# Tuning a nanobody against ribosomal protein bS6

The target was small ribosomal subunit protein bS6.

Target sequence: MNNYEAVFILTPVLSDEQVKETVNKFKDILIAEEAEIINEENWGLRKLSYPIQRKTTGFYFLLEFKSDSTIISKLETQFRRDEKVLRFLTFRQNKVFMEYALKRRNKLKETK

Starting nanobody, numbered sequentially: DVQLVESGGGLVQPGGSLRLSCAASGGTFSIFLMGWFRQAPGKEREFIGAIIVDGGYTYYAVSEKGRFTISRDNSKNTLYLQMNSLRPEDTAVYYCAAIAYGGSFSTVDGYDYWGQGTLVTVSS

In silico complex, binder last:
């Protein structure tokens, strides 16, 4: 069992309900593969540096989960197959990086 | 189609600084994340850190994040690695890499594009 993050961007042409359904779909995939969801961050609608499929914004999400390494390829396959997903990244955390990620999130909450 | 070209490597004394650059060209609209790796003689490529192109979020693998800083100039499609307080163990070939669509960014296999590398030698 290892700690992972997944960051993904959803197309802006979704209703709030469709966004929630899509995020829940990926959470359900993880849970069905016996992953433990540790954290979910909604980074909101953000401007893209470059247009993706002629979109200039996208909904950013982060999931932090604990799972076996074999689940990552399954998750990535589901990201690639879902047309609502513009981009995605996965990252295996280590102890030092988990501490950094926590400090980063706390600093963002303190921003004026 | 994406091409990455590193520059800024060279010989530096311990305690010195270097700024590495990585210029991206061709198909750059598809780049989602750029990262830095290094490979010391006789070692495997080691992840240093990465930056998500949109939003500028940075990730660092090495515990000495105070010495190394990753940044990007979006207008020039250029990734930077600022290295301070250099030590002999930092001697390595430094590589720029990019992820286009998606992938695991802490491992070599997750990257779609690679530069040819730039040599950094830290020696007294």
């Amino acid at each position: 069992m290892n700690n992972y993050e997944a960051v993904f961007i959803l197309t802006p042409v979704l209703s709030d309900e469709q966004v929630k359904e899509t995020v829940n779909k990926f959470k359900d995939i993880l849970i069905a593969e016996e992953a433990e969801i540790i954290n979910e961050e909604n980074w909101g609608l953000r401007k893209l540096s470059y247009p993706i499929q002629r979109k200039t914004t996208g909904f950013y999400f982060l999931l932090e989960f604990k799972s076996d390494s074999t689940i990552i390829s399954k998750l990535e396959t589901q990201f690639r197959r879902d047309e609502k997903v513009l981009r995605f990244l996965t990252f295996r955390q280590n102890k030092v990086f988990m501490e950094y990620a926590l400090k980063r999130r706390n600093k963002l909450k303190e921003t004026k | 189609d994406v091409q990455l070209v590193e520059s800024g490597g060279g010989l530096v004394q311990p305690g010195g600084s270097l700024r590495l650059s990585c210029a991206a060209s061709g198909g750059t609209f598809s780049i989602f994340l750029m990262g830095w790796f290094r490979q010391a003689p006789g070692k495997e490529r080691e992840f240093i850190g990465a930056i998500i192109v949109d939003g500028g979020y940075t990730y660092y693998a090495v515990s000495e994040k105070g010495r190394f800083t990753i940044s990007r100039d979006n207008s020039k499609n250029t990734l930077y690695l600022q290295m301070n307080s250099l030590r002999p163990e930092d001697t390595a070939v430094y590589y720029c890499a990019a992820i286009a669509y998606g992938g695991s960014f802490s491992t070599v296999d997750g990257y779609d594009y690679w530069g040819q590398g730039t040599l950094v030698t830290v020696s007294s």

Every structure and outcome here came from computational prediction, and none was measured in the lab.

## CDR2 beside the target's Tyr50 loop

The first step, V53T in the nanobody's CDR2, ranked about level with the starting design. Val53 had rested against target Tyr50, whereas threonine, similar in shape but more polar, only grazed target Ser49. Framework Lys65 also lost contact with target Tyr100. Neither loss seemed to cost much, but the mutation was not kept.

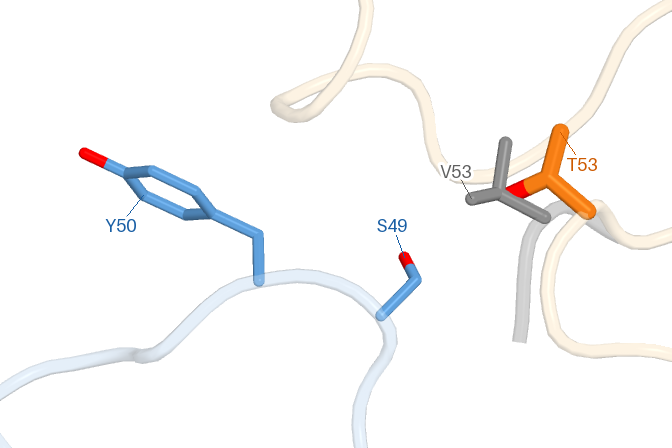
V53T beside target Ser49 and Tyr50, with the old side chain in gray, the new one in orange and target residues in blue. The close-ups each come from a single predicted structure, whose polar contacts are dashed; the text follows the consensus of the predictions, so the two can differ.

## The strand around Leu89

L33I, in CDR1, ranked far lower than the start and was dropped. Leu33 had packed against Leu89, on a strand of the target. Isoleucine is just as hydrophobic but branches closer to the backbone, so shape may matter here. The variant had no reliable predicted pose in which to check that idea.

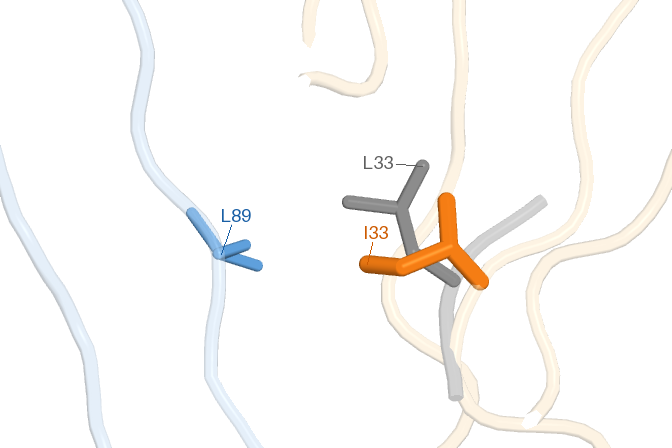
L33I and target Leu89.

In CDR3, G103L was predicted to destabilize the complex greatly, leaving the start as the current lead. Gly103 had made backbone hydrogen bonds with the backbone of target Phe88 and Thr90. Such a close approach may leave little room for a side chain, although the leucine variant could not be placed with confidence.

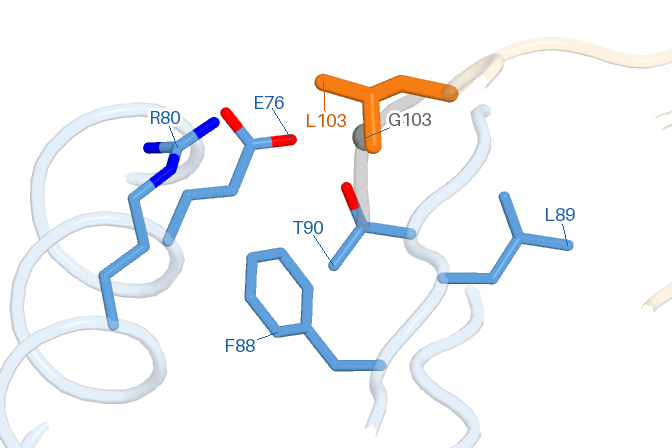
G103L among target Glu76, Arg80, Phe88, Leu89 and Thr90.

## Across the sheet, from Trp43 to Ile9

Y57N, in CDR2, left the ranking essentially unchanged and was not carried forward. Tyr57 had lain against target Trp43 and Arg46, and had hydrogen-bonded to the arginine. The smaller asparagine retained only the Trp43 contact, which suggested that the interactions with Arg46 added little.

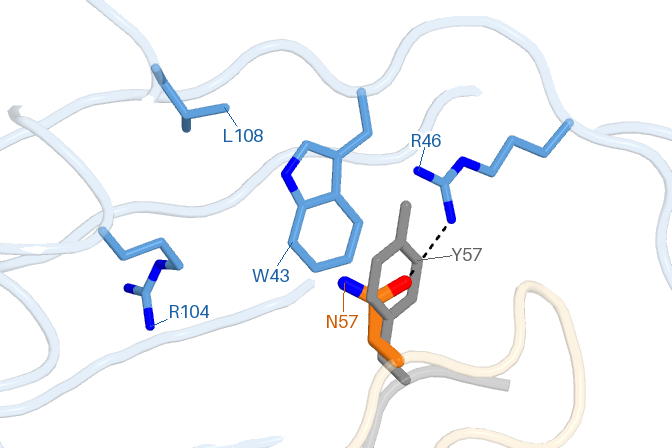
Y57N with target Trp43, Arg46, Arg104 and Leu108.

The next step, F32V in CDR1, ranked worse than the start and was set aside. The Phe32 ring had covered a patch formed by target Ile9, Arg87, Phe88 and Leu89. Valine is probably too short to span that surface, though its modelled complex was too uncertain to show which contacts survived.

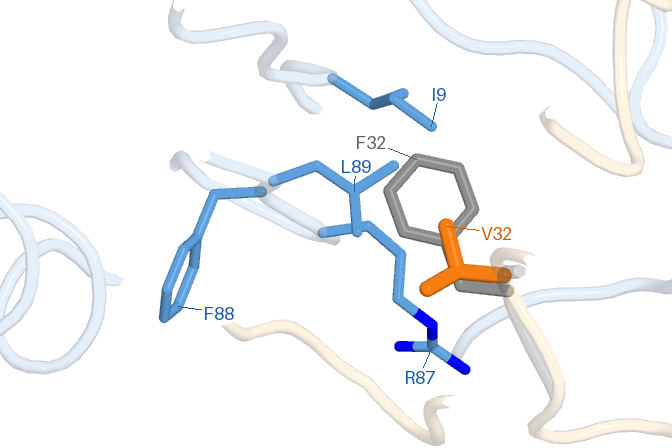
F32V with target Ile9, Arg87, Phe88 and Leu89.

Back in CDR2, Y57R ranked higher than the start and became the current lead. Arg57 kept the contact with target Trp43, gave up Arg46 and formed a salt bridge with target Glu5. Elsewhere, binder Phe47 met target Phe91 and binder Ile52 met target Val7, while Lys65 parted from target Tyr100.

Asparagine had also kept Trp43 without any benefit, so the salt bridge was the likeliest source of the gain. It apparently outweighed the cost of bringing a positive charge near target Arg104.

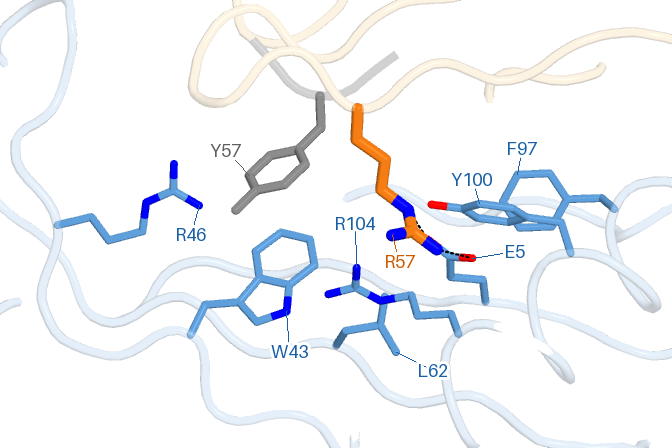
Y57R with target residues including Glu5, Trp43, Arg46 and Arg104.

## Along the strand from Arg87 to Phe91

F105L, in CDR3, ranked far better than the current lead and was carried forward with Y57R. Like the phenylalanine before it, Leu105 sat against target Leu89, Thr90 and Phe91 and paired its backbone with that of Thr90. Binder Tyr101 gained a contact with target Leu86, and Phe47 lost its contact with target Phe91. A smaller, more flexible side chain may have let the loop settle more comfortably, but the contacts did not explain so large an effect.

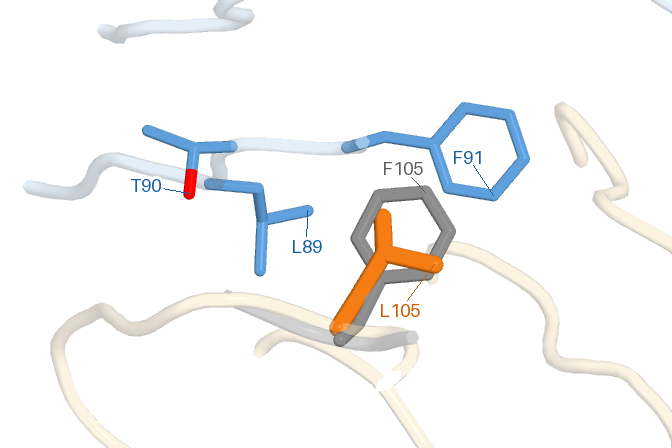
F105L beside target Leu89, Thr90 and Phe91.

With I99Q, also in CDR3, the design ranked far worse, so isoleucine stayed. Ile99 had packed against target Leu89, while glutamine merely brushed Phe88 and Leu89. Binder Tyr59 picked up a contact with Leu89, but Leu33 lost its own, and binder Val62 and Tyr101 came away from target Val96 and Arg80, respectively. A polar amide probably made a poor member of the hydrophobic cluster around Leu89.

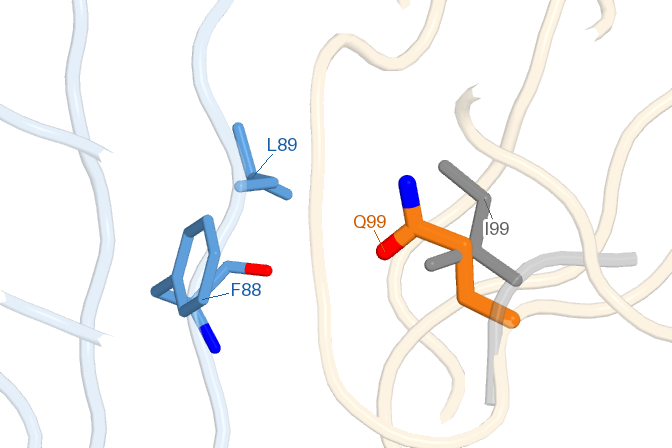
I99Q with target Phe88 and Leu89.

One position along, A100D was predicted to stabilize the complex and joined Y57R and F105L in the current lead. Ala100 had reached target Arg87 only through a backbone hydrogen bond. Aspartate preserved that bond and added a salt bridge to the same arginine.

Binder Ser30 also gained a hydrogen bond to Arg87, while target Tyr50 acquired a contact from binder Ile31 and a hydrogen bond from framework Arg72. Pairing opposite charges was the simplest explanation, though these other additions may have helped.

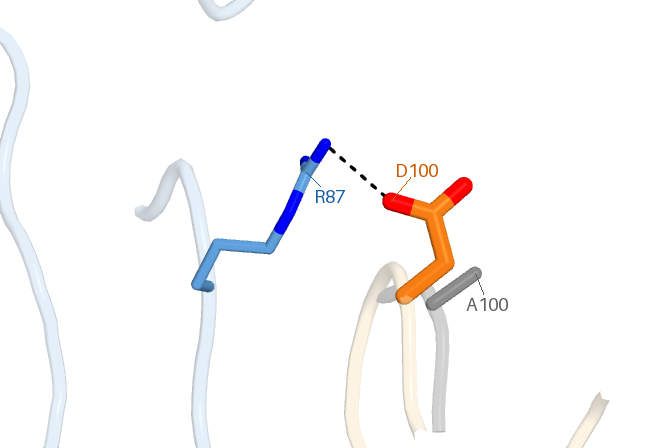
A100D and target Arg87.

F32D, in CDR1, ranked far below this new lead and was discarded. In place of the ring's packing against target Ile9, Arg87, Phe88 and Leu89, aspartate offered a hydrogen bond to target Ser49. Its neighbors let go too: Phe29 and Ile31 lost target Tyr50, and Ser30 lost its bond to Arg87. New contacts from binder Leu33, Phe47 and Val53 evidently did not compensate. Taken with F32V, this pointed to a need for a large hydrophobic side chain at position 32, even with an arginine close by.

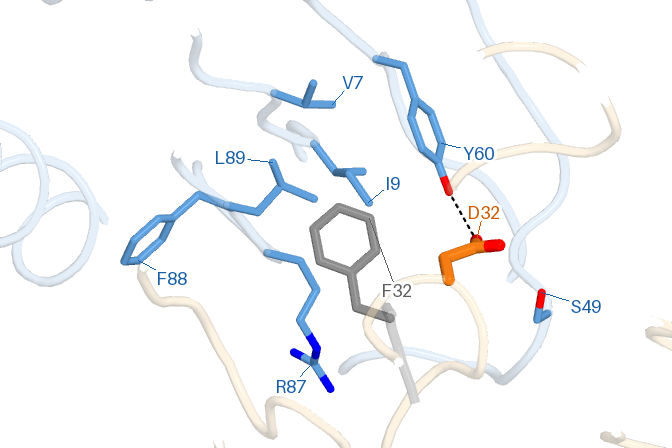
F32D with target residues including Ile9, Ser49, Arg87, Phe88 and Leu89.

The CDR3 mutation S104H made no real difference to the ranking, and the current lead stood. Histidine maintained serine's backbone hydrogen bond to target Glu76. It also packed against target Tyr4, Thr90 and Phe91 and formed hydrogen bonds with Thr90. The extra contacts brought no predicted advantage, perhaps because removing water from the polar ring cost about as much as they returned.

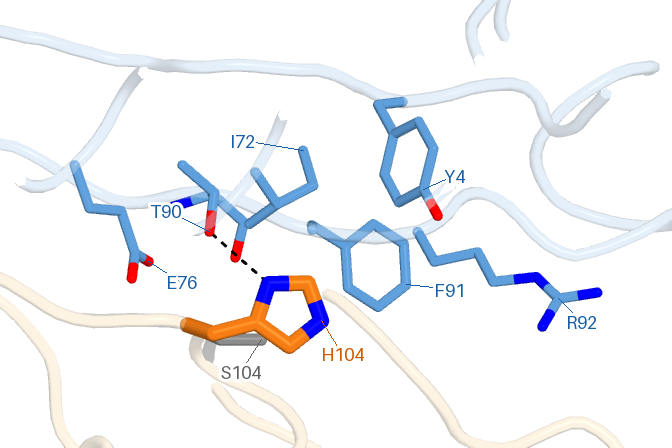
S104H with target residues including Tyr4, Glu76, Thr90 and Phe91.

D100L ranked lower than the current lead and was not adopted. Leucine held on to the backbone hydrogen bond with target Arg87 but could not form the salt bridge. Binder Ile31, Val53 and Arg72 all lost touch with target Tyr50 as well. Aspartate had now outranked both a small and a large nonpolar residue, supporting the idea that its charge was what mattered.

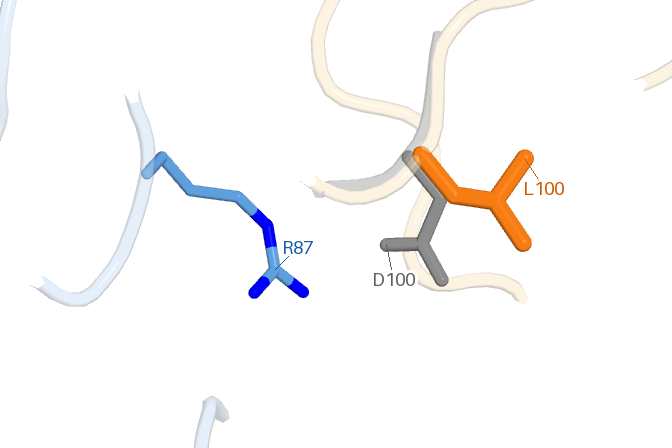
D100L and target Arg87.

## CDR2 between Tyr50 and Glu5

V53L was predicted to destabilize the complex, so valine remained. Like threonine earlier, leucine lost target Tyr50 and only skimmed Ser49. Binder Ile31 also lost Tyr50, although Asp54 gained packing against target Tyr60 and Tyr101 gained hydrogen bonds to the backbone of target Phe79 and Val85.

Since threonine had been tolerated, losing the direct Tyr50 contact was unlikely to be the whole story. The position may prefer a compact side chain, though the two mutations were made in different leads.

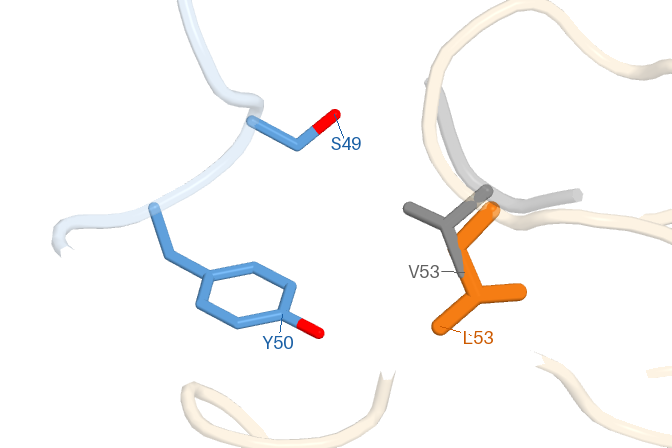
V53L beside target Ser49 and Tyr50.

The following step, R57N, ranked far worse, and arginine was retained. Asparagine still touched target Trp43, but the salt bridge to Glu5 was gone. Binder Ser30 lost its bond to target Arg87, and Ile31 and Val53 left target Tyr50, while Tyr101 gained a bond to the backbone of target Val85. This fitted the earlier order at position 57, where asparagine matched tyrosine and arginine beat it, and again implicated the charge pair.

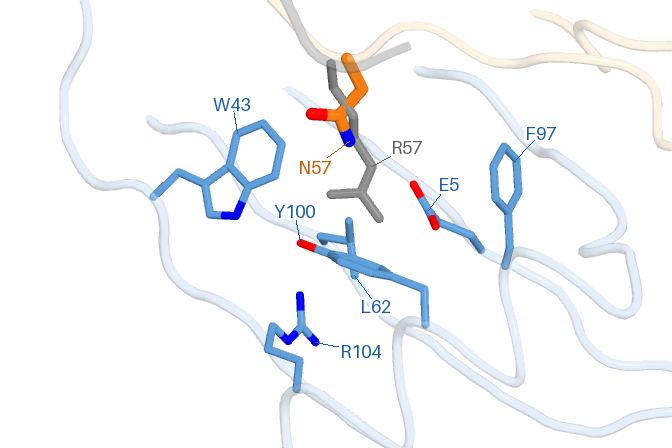
R57N with target residues including Glu5, Trp43 and Arg104.

## The CDR3 backbone against Phe88

Y101A ranked lower than the current lead and was left behind. Tyr101 had done two jobs, pairing its backbone with that of target Phe88 and packing against target Arg80, Leu86, Arg87 and Phe88. Alanine did only the first. The contacts from binder Ile31, Val53 and Arg72 to target Tyr50 also disappeared. The ring therefore seemed to contribute something that the backbone bond alone could not supply.

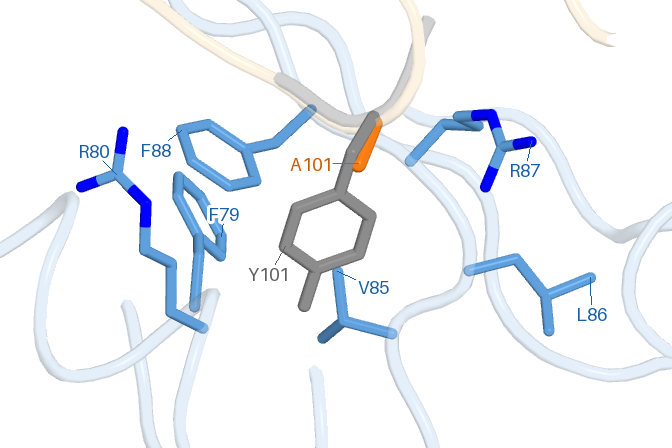
Y101A with target residues including Arg80, Leu86, Arg87 and Phe88.

Two residues away, G103Q was predicted to destabilize the complex severely and was rejected. Glycine's backbone hydrogen bonds with target Phe88 and Thr90 gave way to glancing contacts with Glu76, Phe88, Leu89 and Thr90.

The disturbance spread across the interface. Binder Ile52 traded target Leu89 for Trp43, and Arg57 picked up target Leu62. Binder Tyr60 lost its backbone bond to target Asn94, and Tyr101 left target Arg80. Both nonpolar leucine and polar glutamine had fared badly, suggesting that this position depended on glycine's small size or backbone freedom.

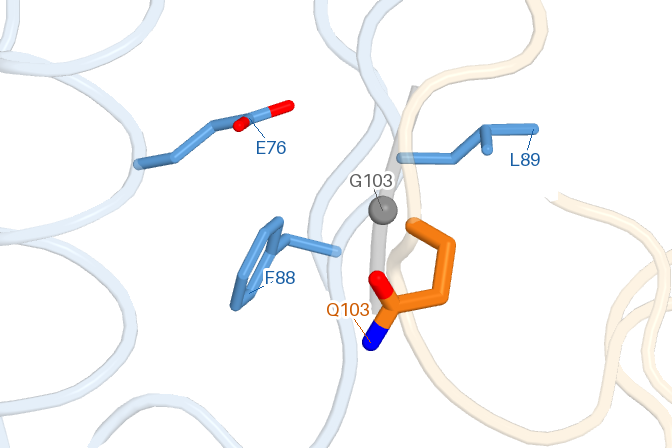
G103Q with target Glu76, Phe88 and Leu89.

## The interface as a whole

The best design of the series carried Y57R, A100D and F105L. It ranked far higher than the start, and its interface was predicted with confidence.

Final sequence: DVQLVESGGGLVQPGGSLRLSCAASGGTFSIFLMGWFRQAPGKEREFIGAIIVDGGRTYYAVSEKGRFTISRDNSKNTLYLQMNSLRPEDTAVYYCAAIDYGGSLSTVDGYDYWGQGTLVTVSS

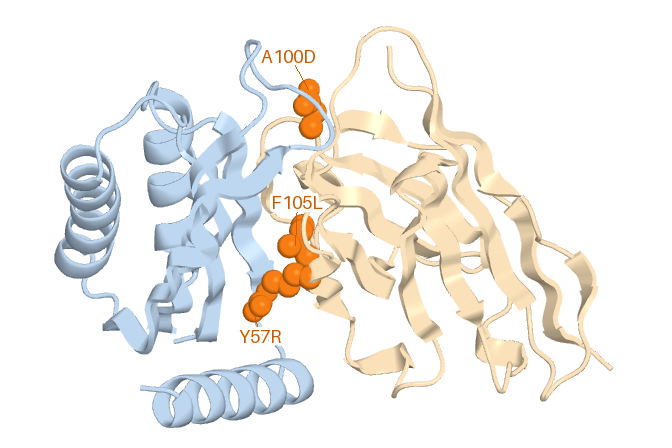
The whole final complex, with the target in pale blue, the nanobody in pale orange and the side chains that differ from the start as orange spheres.

The predictions favored a binder built around the target strand from Arg87 to Phe91, with CDR3 positions 101, 103 and 105 pairing backbone to backbone. Around target Leu89 they favored hydrophobic side chains of particular shapes: a large ring at binder position 32, leucine at 33 and 105, and isoleucine at 99. Tyrosine at 101 extended that packing. Two charge pairs completed the pattern, with arginine at 57 facing target Glu5 and aspartate at 100 facing target Arg87.

Position 104 accepted serine or histidine, and position 53 appeared to suit a compact residue. On these predictions, the changes to avoid were adding bulk at Gly103, putting polar groups at 32 or 99, trimming the rings at 32 or 101, moving the branch point of Leu33 and removing either salt bridge.